A phenylalanine lay among leucines and methionines on the helical face of the target, a STAS domain-containing protein from Ruegeria, with serines and basic residues around them. The binder was a nanobody of 112 residues.

Target sequence: MEINVIQHDGYAQLVVTGRIDSSTAPQFEGALIGQLDGATTSTLVDMTAVDFVSSAGLRVFLMGAKKVKGTAAQMILCAMNDNIRNVFKMSGFDRILSIADSLEDGVGQVSS

Starting nanobody: EVQLVESGGGLVQAGGSLRLSCVASGIPSISELLAWYRQPPGNERDWVATILGDFTLYADSVKGRFTVSRDNAKNTLYLQMNSLEPEDTATYYCWDNDHQIWGQGTLVTVSS

Predicted structure:
């Protein structure tokens, strides 16, 4: 799993590549929570190149959602392929996470 | 072979209660994320409840009436269903996220 952080004017983009599973979730947690902790700007999690998300991965997203709750900053997930989108739908996590269909839609939401 | 087997379904009068069980076999442990779905006659499967560790999430239609729980030592997921209504009539399925498997289903019929 590879994570690249791109700092934009007004938001950060986390580009995640590969699998978010029990073996990679600690690395993902460190990067995501580190970005969200104390953040005054929103974070866009770019899922374009993510091909697997386990329960351990979903737990990290839950932690991220809790971290931004009640703050001015947002955490928005975007650009999931159909398999990944189904994981979030099947778990019901699409009801508690902010998910955009595309990178462009995600950028629009974090810039608003 | 990994299997999920639901049980506890049956015929119950409106206002009644049932407890469903979902027992997993062929794996050392059930996933941290487990869900209940239901399929009413002639309809698609609908999400009912999710459990991830200690976190629980419910569909609005069952909130306050249904309680999801787990016993990791027994590899078992439970659904306590109270104040049952005729619209709760469905085949109930459990879902294990990390293994991507469904159970066979157990039929719940609620008579008016």
């Amino acid at each position: 799993m590879e994570i690249n952080v791109i700092q934009h004017d007004g938001y950060a983009q986390l580009v995640v590549t590969g699998r978010i599973d029990s073996s990679t979730a600690p690395q993902f947690e460190g990067a995501l929570i580190g970005q969200l902790d104390g953040a005054t700007t929103s974070t866009l999690v770019d899922m374009t190149a993510v091909d697997f998300v386990s329960s351990a991965g979903l737990r990290v997203f839950l932690m991220g959602a809790k971290k931004v709750k009640g703050t001015a900053a947002q955490m928005i997930l975007c650009a999931m392929n159909d398999n990944i989108r189904n994981v979030f739908k099947m778990s019901g996590f699409d009801r508690i996470l902010s998910i955009a269909d595309s990178l462009e839609d995600g950028v629009g939401q974090v810039s608003s | 072979e990994v299997q999920l087997v639901e049980s506890g379904g049956g015929l119950v009068q409106a206002g009644g209660s049932l407890r469903l069980s979902c027992v997993a076999s062929g794996i050392p442990s059930i996933s941290e994320l487990l869900a209940w779905y239901r399929q009413p006659p002639g309809n698609e499967r609908d999400w009912v409840a999710t459990i991830l560790g200690d976190f629980t999430l419910y569909a609005d239609s069952v909130k306050g009436r249904f309680t999801v729980s787990r016993d990791n030592a027994k590899n078992t997921l439970y659904l306590q269903m109270n104040s049952l209504e005729p619209e709760d009539t469905a085949t109930y399925y459990c879902w294990d996220n990390d293994h991507q498997i469904w159970g066979q289903g157990t039929l719940v019929t609620v008579s008016s």

Structures and binding changes alike were computed from modelled interfaces, and none was measured. Numbering ran sequentially along each chain, without an antibody scheme.

At the outset, that phenylalanine, the target's Phe93, met the binder's Leu33 in CDR1 and Leu52 and Phe55 in CDR2. The binder's Tyr37, Trp95 and Trp102 gathered around target Met90, while its Asp98 hydrogen-bonded to target Ser55. Each mutant was made from, and compared with, the best design so far, called the working design.

The first mutant combined L52Y and F55M in CDR2 with D98Q in CDR3, and predicted binding worsened. Tyr52 left the target's Arg59 and Phe93 for the stretch from Val53 to Leu58. Met55 kept target Phe93 but gave up Leu62 and Ile96, and Gln98 lost the aspartate's hydrogen bonds to target Ser55. A new salt bridge from binder Asp46 to target Arg95 apparently could not compensate.

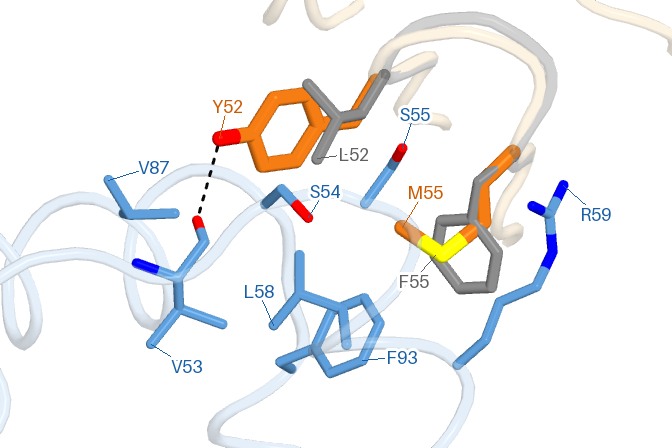
L52Y and F55M near target Ser55, Leu58, Arg59 and Phe93, with the old binder laid onto the new pose, old side chains gray, new ones orange and target residues blue. These views use one predicted model apiece and draw its polar contacts as dashes; the text counts only contacts that most of the models share.

The L52M, F55E mutant was predicted to be a weaker binder than the working design. Met52 reached more of the target, adding Leu58 and Leu62. Glu55 formed a salt bridge with target Lys66 but surrendered the ring's contacts with Phe93 and Ile96. An exposed ion pair may have been poor payment for hydrophobic burial.

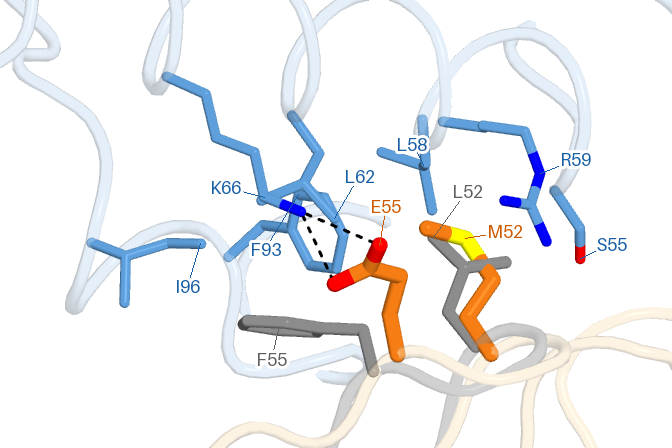
L52M and F55E beside target Leu58, Arg59, Leu62, Lys66 and Phe93.

Given L52D and the CDR3 swap N97H, the next mutant was expected to fall far short of the working design. Asp52 paired with target Arg59, and His97, replacing a marginal asparagine, hydrogen-bonded to the target's Val53 backbone. However, binder Leu33 lost its hold on Ser55 and Leu58, and binder Phe55 slipped off Phe93. A carboxylate against that aromatic ring was plausibly costly.

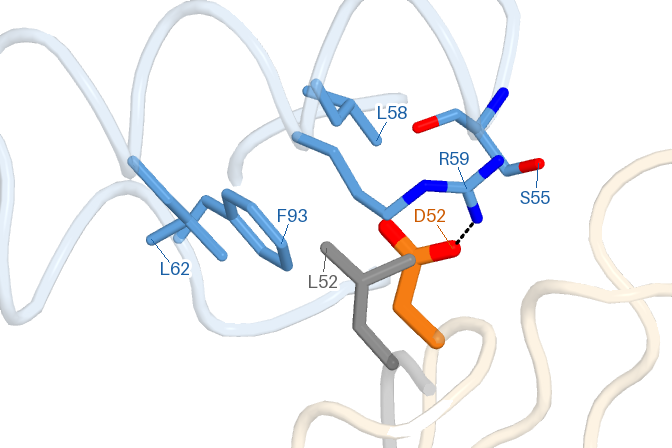
L52D beside target Arg59 and Phe93.

Next to the working design, the N97T mutant bound better in the model, and the swap was kept. Like the asparagine, Thr97 only grazed the target, near Ser55 and Leu58, and binder Tyr37 actually lost a hydrogen bond to the target's Lys89 backbone. The contacts did not explain the gain.

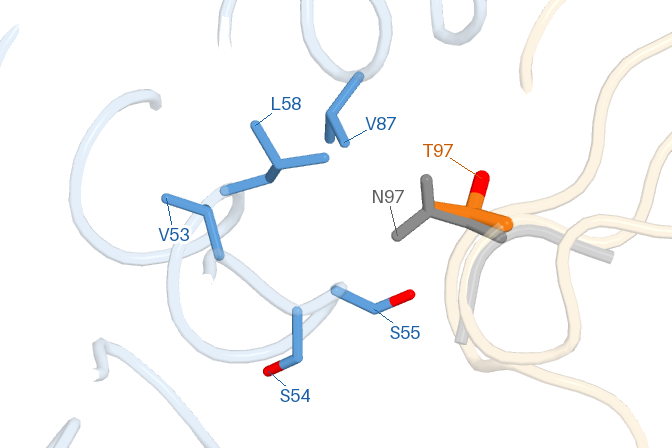
N97T near target Ser55, Leu58 and Val87.

With F55V and D98N, predicted binding worsened sharply. Valine seemed too short to span the target's Leu62, Phe93 and Ile96 as phenylalanine had. Asn98, similar to aspartate in shape but uncharged, made no lasting contact with target Ser55. Either loss could have been responsible.

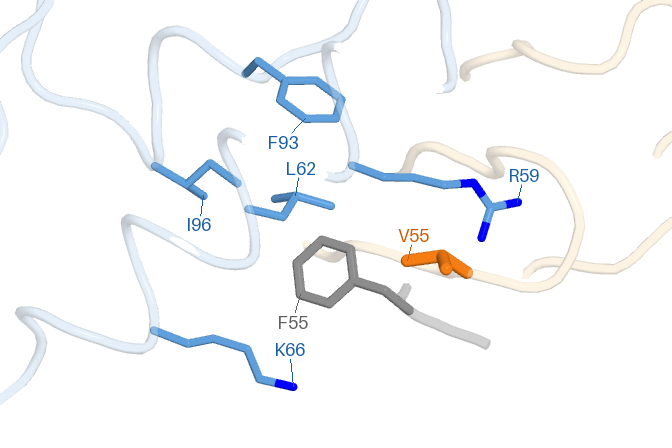
F55V with target Arg59, Leu62, Phe93 and Ile96.

The S31A, F55L, T97V mutant was modelled as a much weaker binder. Ala31 in CDR1 gave up a glancing contact with target Ser55, while Val97 settled against that serine. Leu55 retained the target's Leu62 and Phe93 but not Ile96. These modest changes did not readily account for so large a drop.

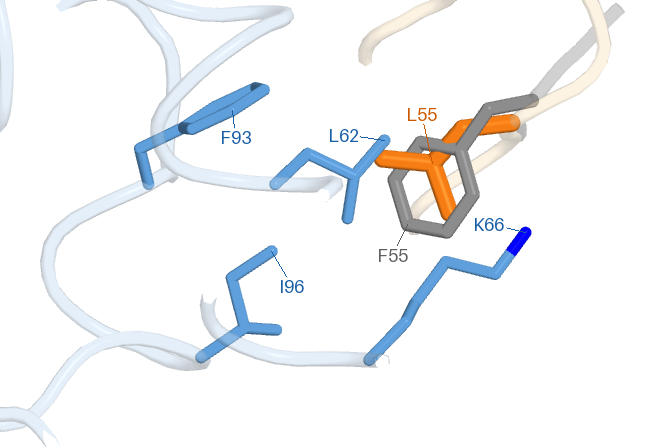
F55L with target Leu62, Phe93 and Ile96.

Given T50S alone, the nanobody was expected to fall short of the working design. The CDR2 serine preserved threonine's hydrogen bond to the target's Ser91 backbone but no longer packed against that residue. In these surroundings, the missing methyl group probably left a small gap.

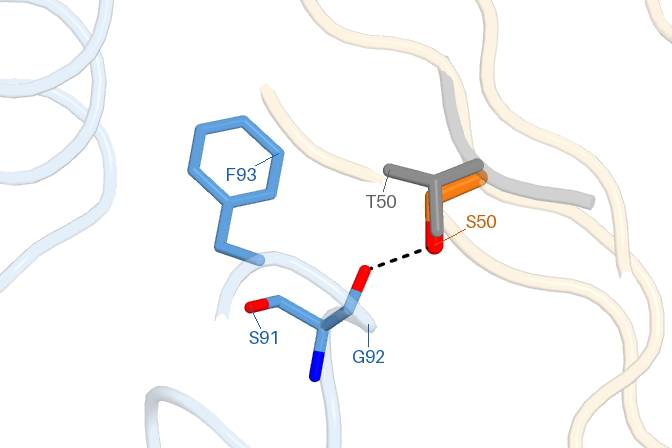
T50S beside target Ser91, Gly92 and Phe93.

Next to the working design, the E32A, L33V, F55V mutant was predicted to bind far worse. Ala32 forfeited a salt bridge that the CDR1 glutamate had made with target Arg59. Val33 lay against the target's Ser55 and Leu58, bonding to the serine through its backbone, but left Ser91 and Phe93. Val55 held only Leu62, so target Phe93 had lost cover from both loops.

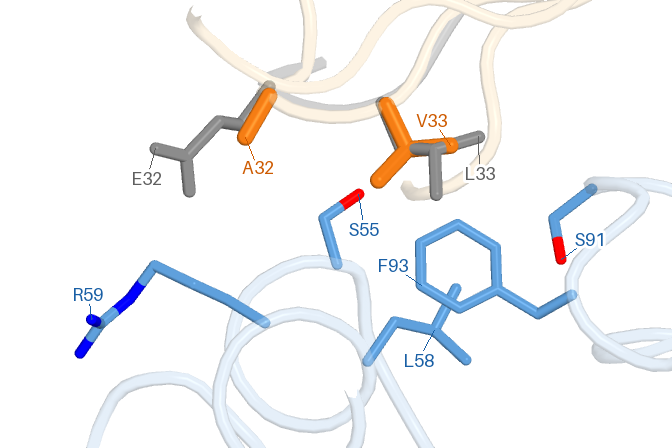
L33V and E32A near target Ser55, Leu58, Arg59 and Phe93.

With S29F and L33T in CDR1, predicted binding improved, and both swaps were carried forward. Position 29 made no lasting contact before or after. Thr33 gave up leucine's contacts with the target's Ser91 and Phe93 but kept Leu58, and hydrogen-bonded to Ser55 through both backbone and side chain. Binder Thr50 also gained contact with Phe93, and Leu52 with Leu58. Threonine's hydroxyl and methyl seemed suited to this boundary between polar and oily surface, although the swap was not tested alone.

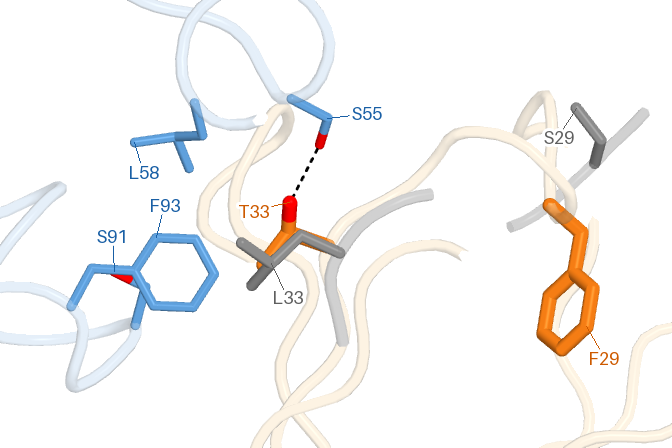
L33T and S29F, with target Ser55, Leu58, Ser91 and Phe93.

The S31F mutant was computed to bind about as well as the working design and was not adopted. The ring, like the serine before it, merely brushed target Ser55, so its bulk apparently found little use.

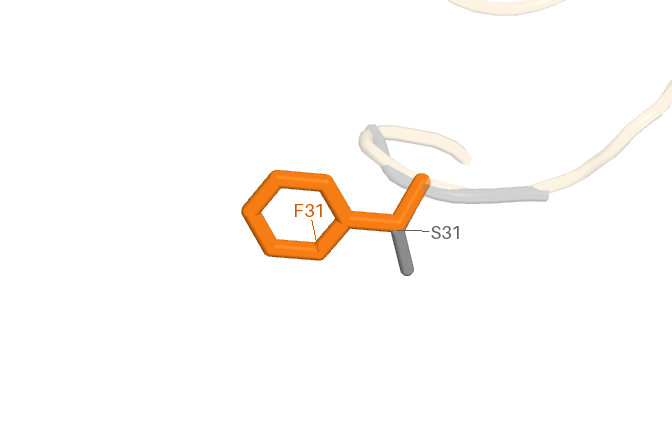
S31F, with no target residue close enough to be drawn.

Given I30E in CDR1 and L57A in CDR2, the mutant was expected to fall short. Neither residue at position 30 engaged the target, while Ala57 lost leucine's contact with target Ile96. That was the visible cost, though the glutamate might also have disturbed its own loop.

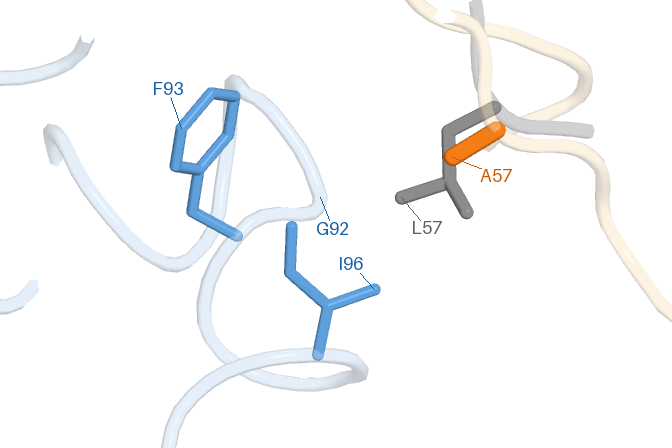
L57A near target Gly92, Phe93 and Ile96.

Next to the working design, the L52Y, F55W mutant bound far worse in the model. Tyr52 kept target Arg59 and reached Ser55 but left Leu58 and Phe93, while Trp55 retained only Leu62. The larger rings covered less of the hydrophobic patch, suggesting that they could not be seated there together.

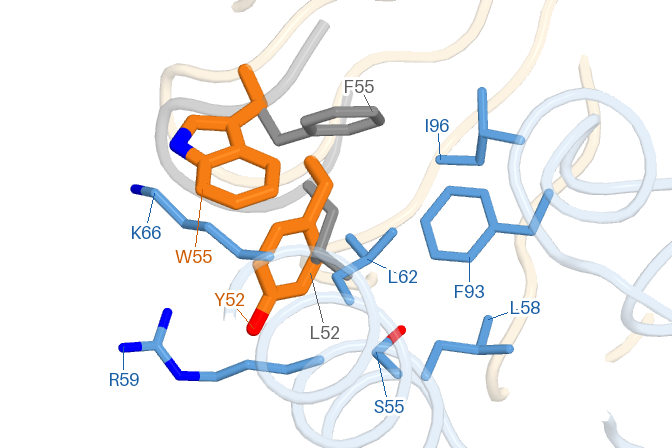
L52Y and F55W with target Ser55, Arg59, Leu62 and Phe93.

With S31F, T50S and L57A combined, predicted binding improved, and this mutant became the working design. Phe31 remained peripheral. Ser50 stopped packing against target Ser91 but kept the bond to its backbone and the contact with Phe93, and Ala57 now touched both Phe93 and Ile96. Binder Leu52 gained target Leu62, Thr33 gained Ser91, and Phe55 moved from Ile96 to Met63. None of these swaps had helped in earlier mutants. Shrinking positions 50 and 57 together, with Thr33 present, may have let CDR2 settle closer.

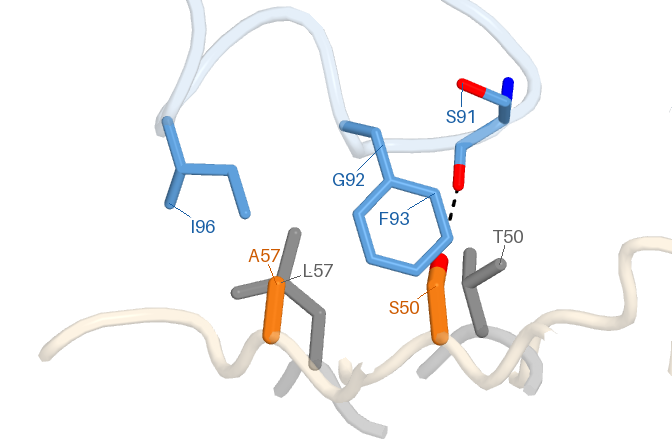
T50S and L57A beside target Ser91, Phe93 and Ile96.

The A35P, L52E mutant was predicted to be a much weaker binder. Pro35, at the end of CDR1, pressed on target Ser91, which alanine had only skimmed, while binder Thr33 lost Ser91 and Leu58. Glu52 formed a salt bridge with target Arg59 but also left Leu58. As with aspartate, the charge lay against Phe93, though proline could equally have strained the backbone.

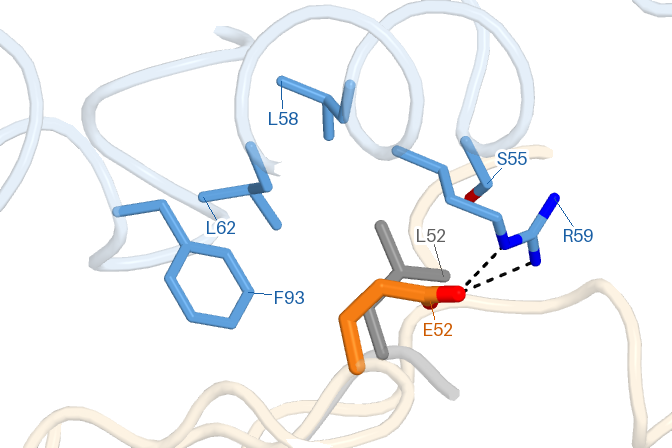
L52E beside target Leu58, Arg59, Leu62 and Phe93.

Given T33E, A57L and T97V, the mutant was expected to fall far short. Glu33 hydrogen-bonded to target Ser91 but abandoned threonine's bonds to Ser55 and its packing on Leu58 and Phe93. Leu57 touched Ile96 without Phe93, and Val97 shifted toward target Ser55. The binder's Ser50, Leu52 and Phe55 also shed contacts, consistent with a looser CDR2.

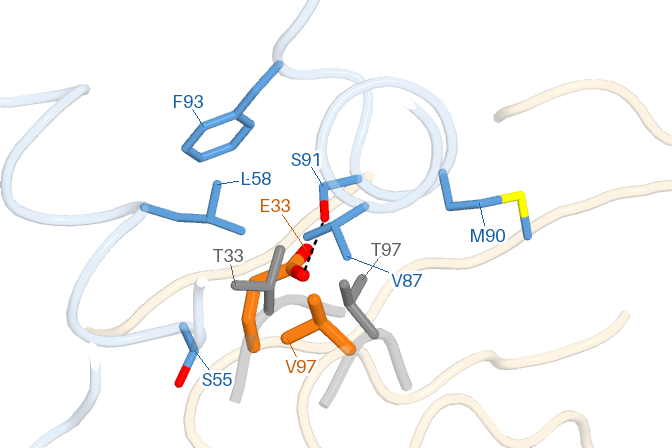
T33E and T97V with target Ser55, Leu58, Ser91 and Phe93.

Next to the working design, the E32H, T33L, S50T mutant was predicted to bind far worse. Position 32 stayed marginal. Leu33 kept its backbone bond to target Ser55 but lost the hydroxyl's bond and the contact with Leu58. Thr50 regained packing on target Ser91, yet it and Leu52 both left Phe93, and binder Phe55 traded Met63 and Lys66 for Ile96. The original residues apparently no longer suited their altered neighbours.

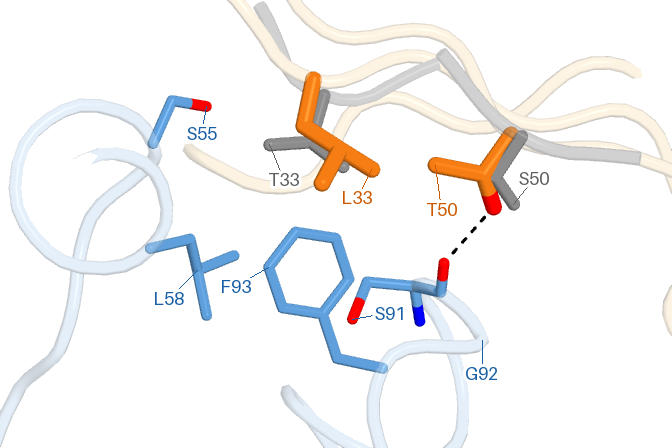
T33L and S50T with target Ser55, Leu58, Ser91 and Phe93.

The best design overall therefore carried S29F, S31F, L33T, T50S, L57A and N97T. It was predicted to bind far better than the start, through a confidently modelled interface.

Final nanobody: EVQLVESGGGLVQAGGSLRLSCVASGIPFIFETLAWYRQPPGNERDWVASILGDFTAYADSVKGRFTVSRDNAKNTLYLQMNSLEPEDTATYYCWDTDHQIWGQGTLVTVSS

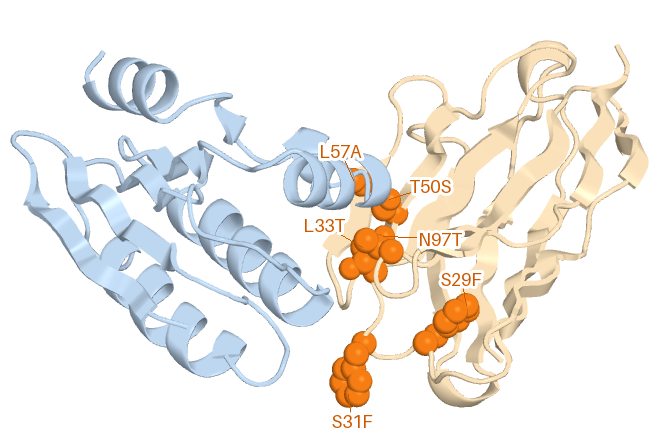
The final complex, with the target pale blue, the binder pale orange and side chains that differ from the start as orange spheres.

The predictions favored a binder that closely covered the target's Phe93 and nearby Leu58, Leu62 and Ile96. This meant leucine at binder position 52 and phenylalanine at 55, with a small serine at 50 and alanine at 57, a pair that helped only in combination. At the polar edge, target Ser55 was best served by hydrogen bonds from the binder's Thr33 and Asp98. Threonine was preferred to asparagine at 97, for reasons the contacts left unclear. The binder's Tyr37, Trp95 and Trp102 around Met90, and Trp47 against Gly92 and Arg95, completed the interface but were never varied.

The predictions disfavored mutants with acidic residues at binder positions 33, 52 or 55, even when these formed salt bridges with target Arg59 or Lys66. Mutants with larger rings at 52 or 55, a smaller side chain at 55, or an amide in place of Asp98 also fared badly. Each of those swaps came with others, so the evidence spoke most firmly for the overall pattern: a snug hydrophobic centre bordered by short hydrogen-bonding side chains.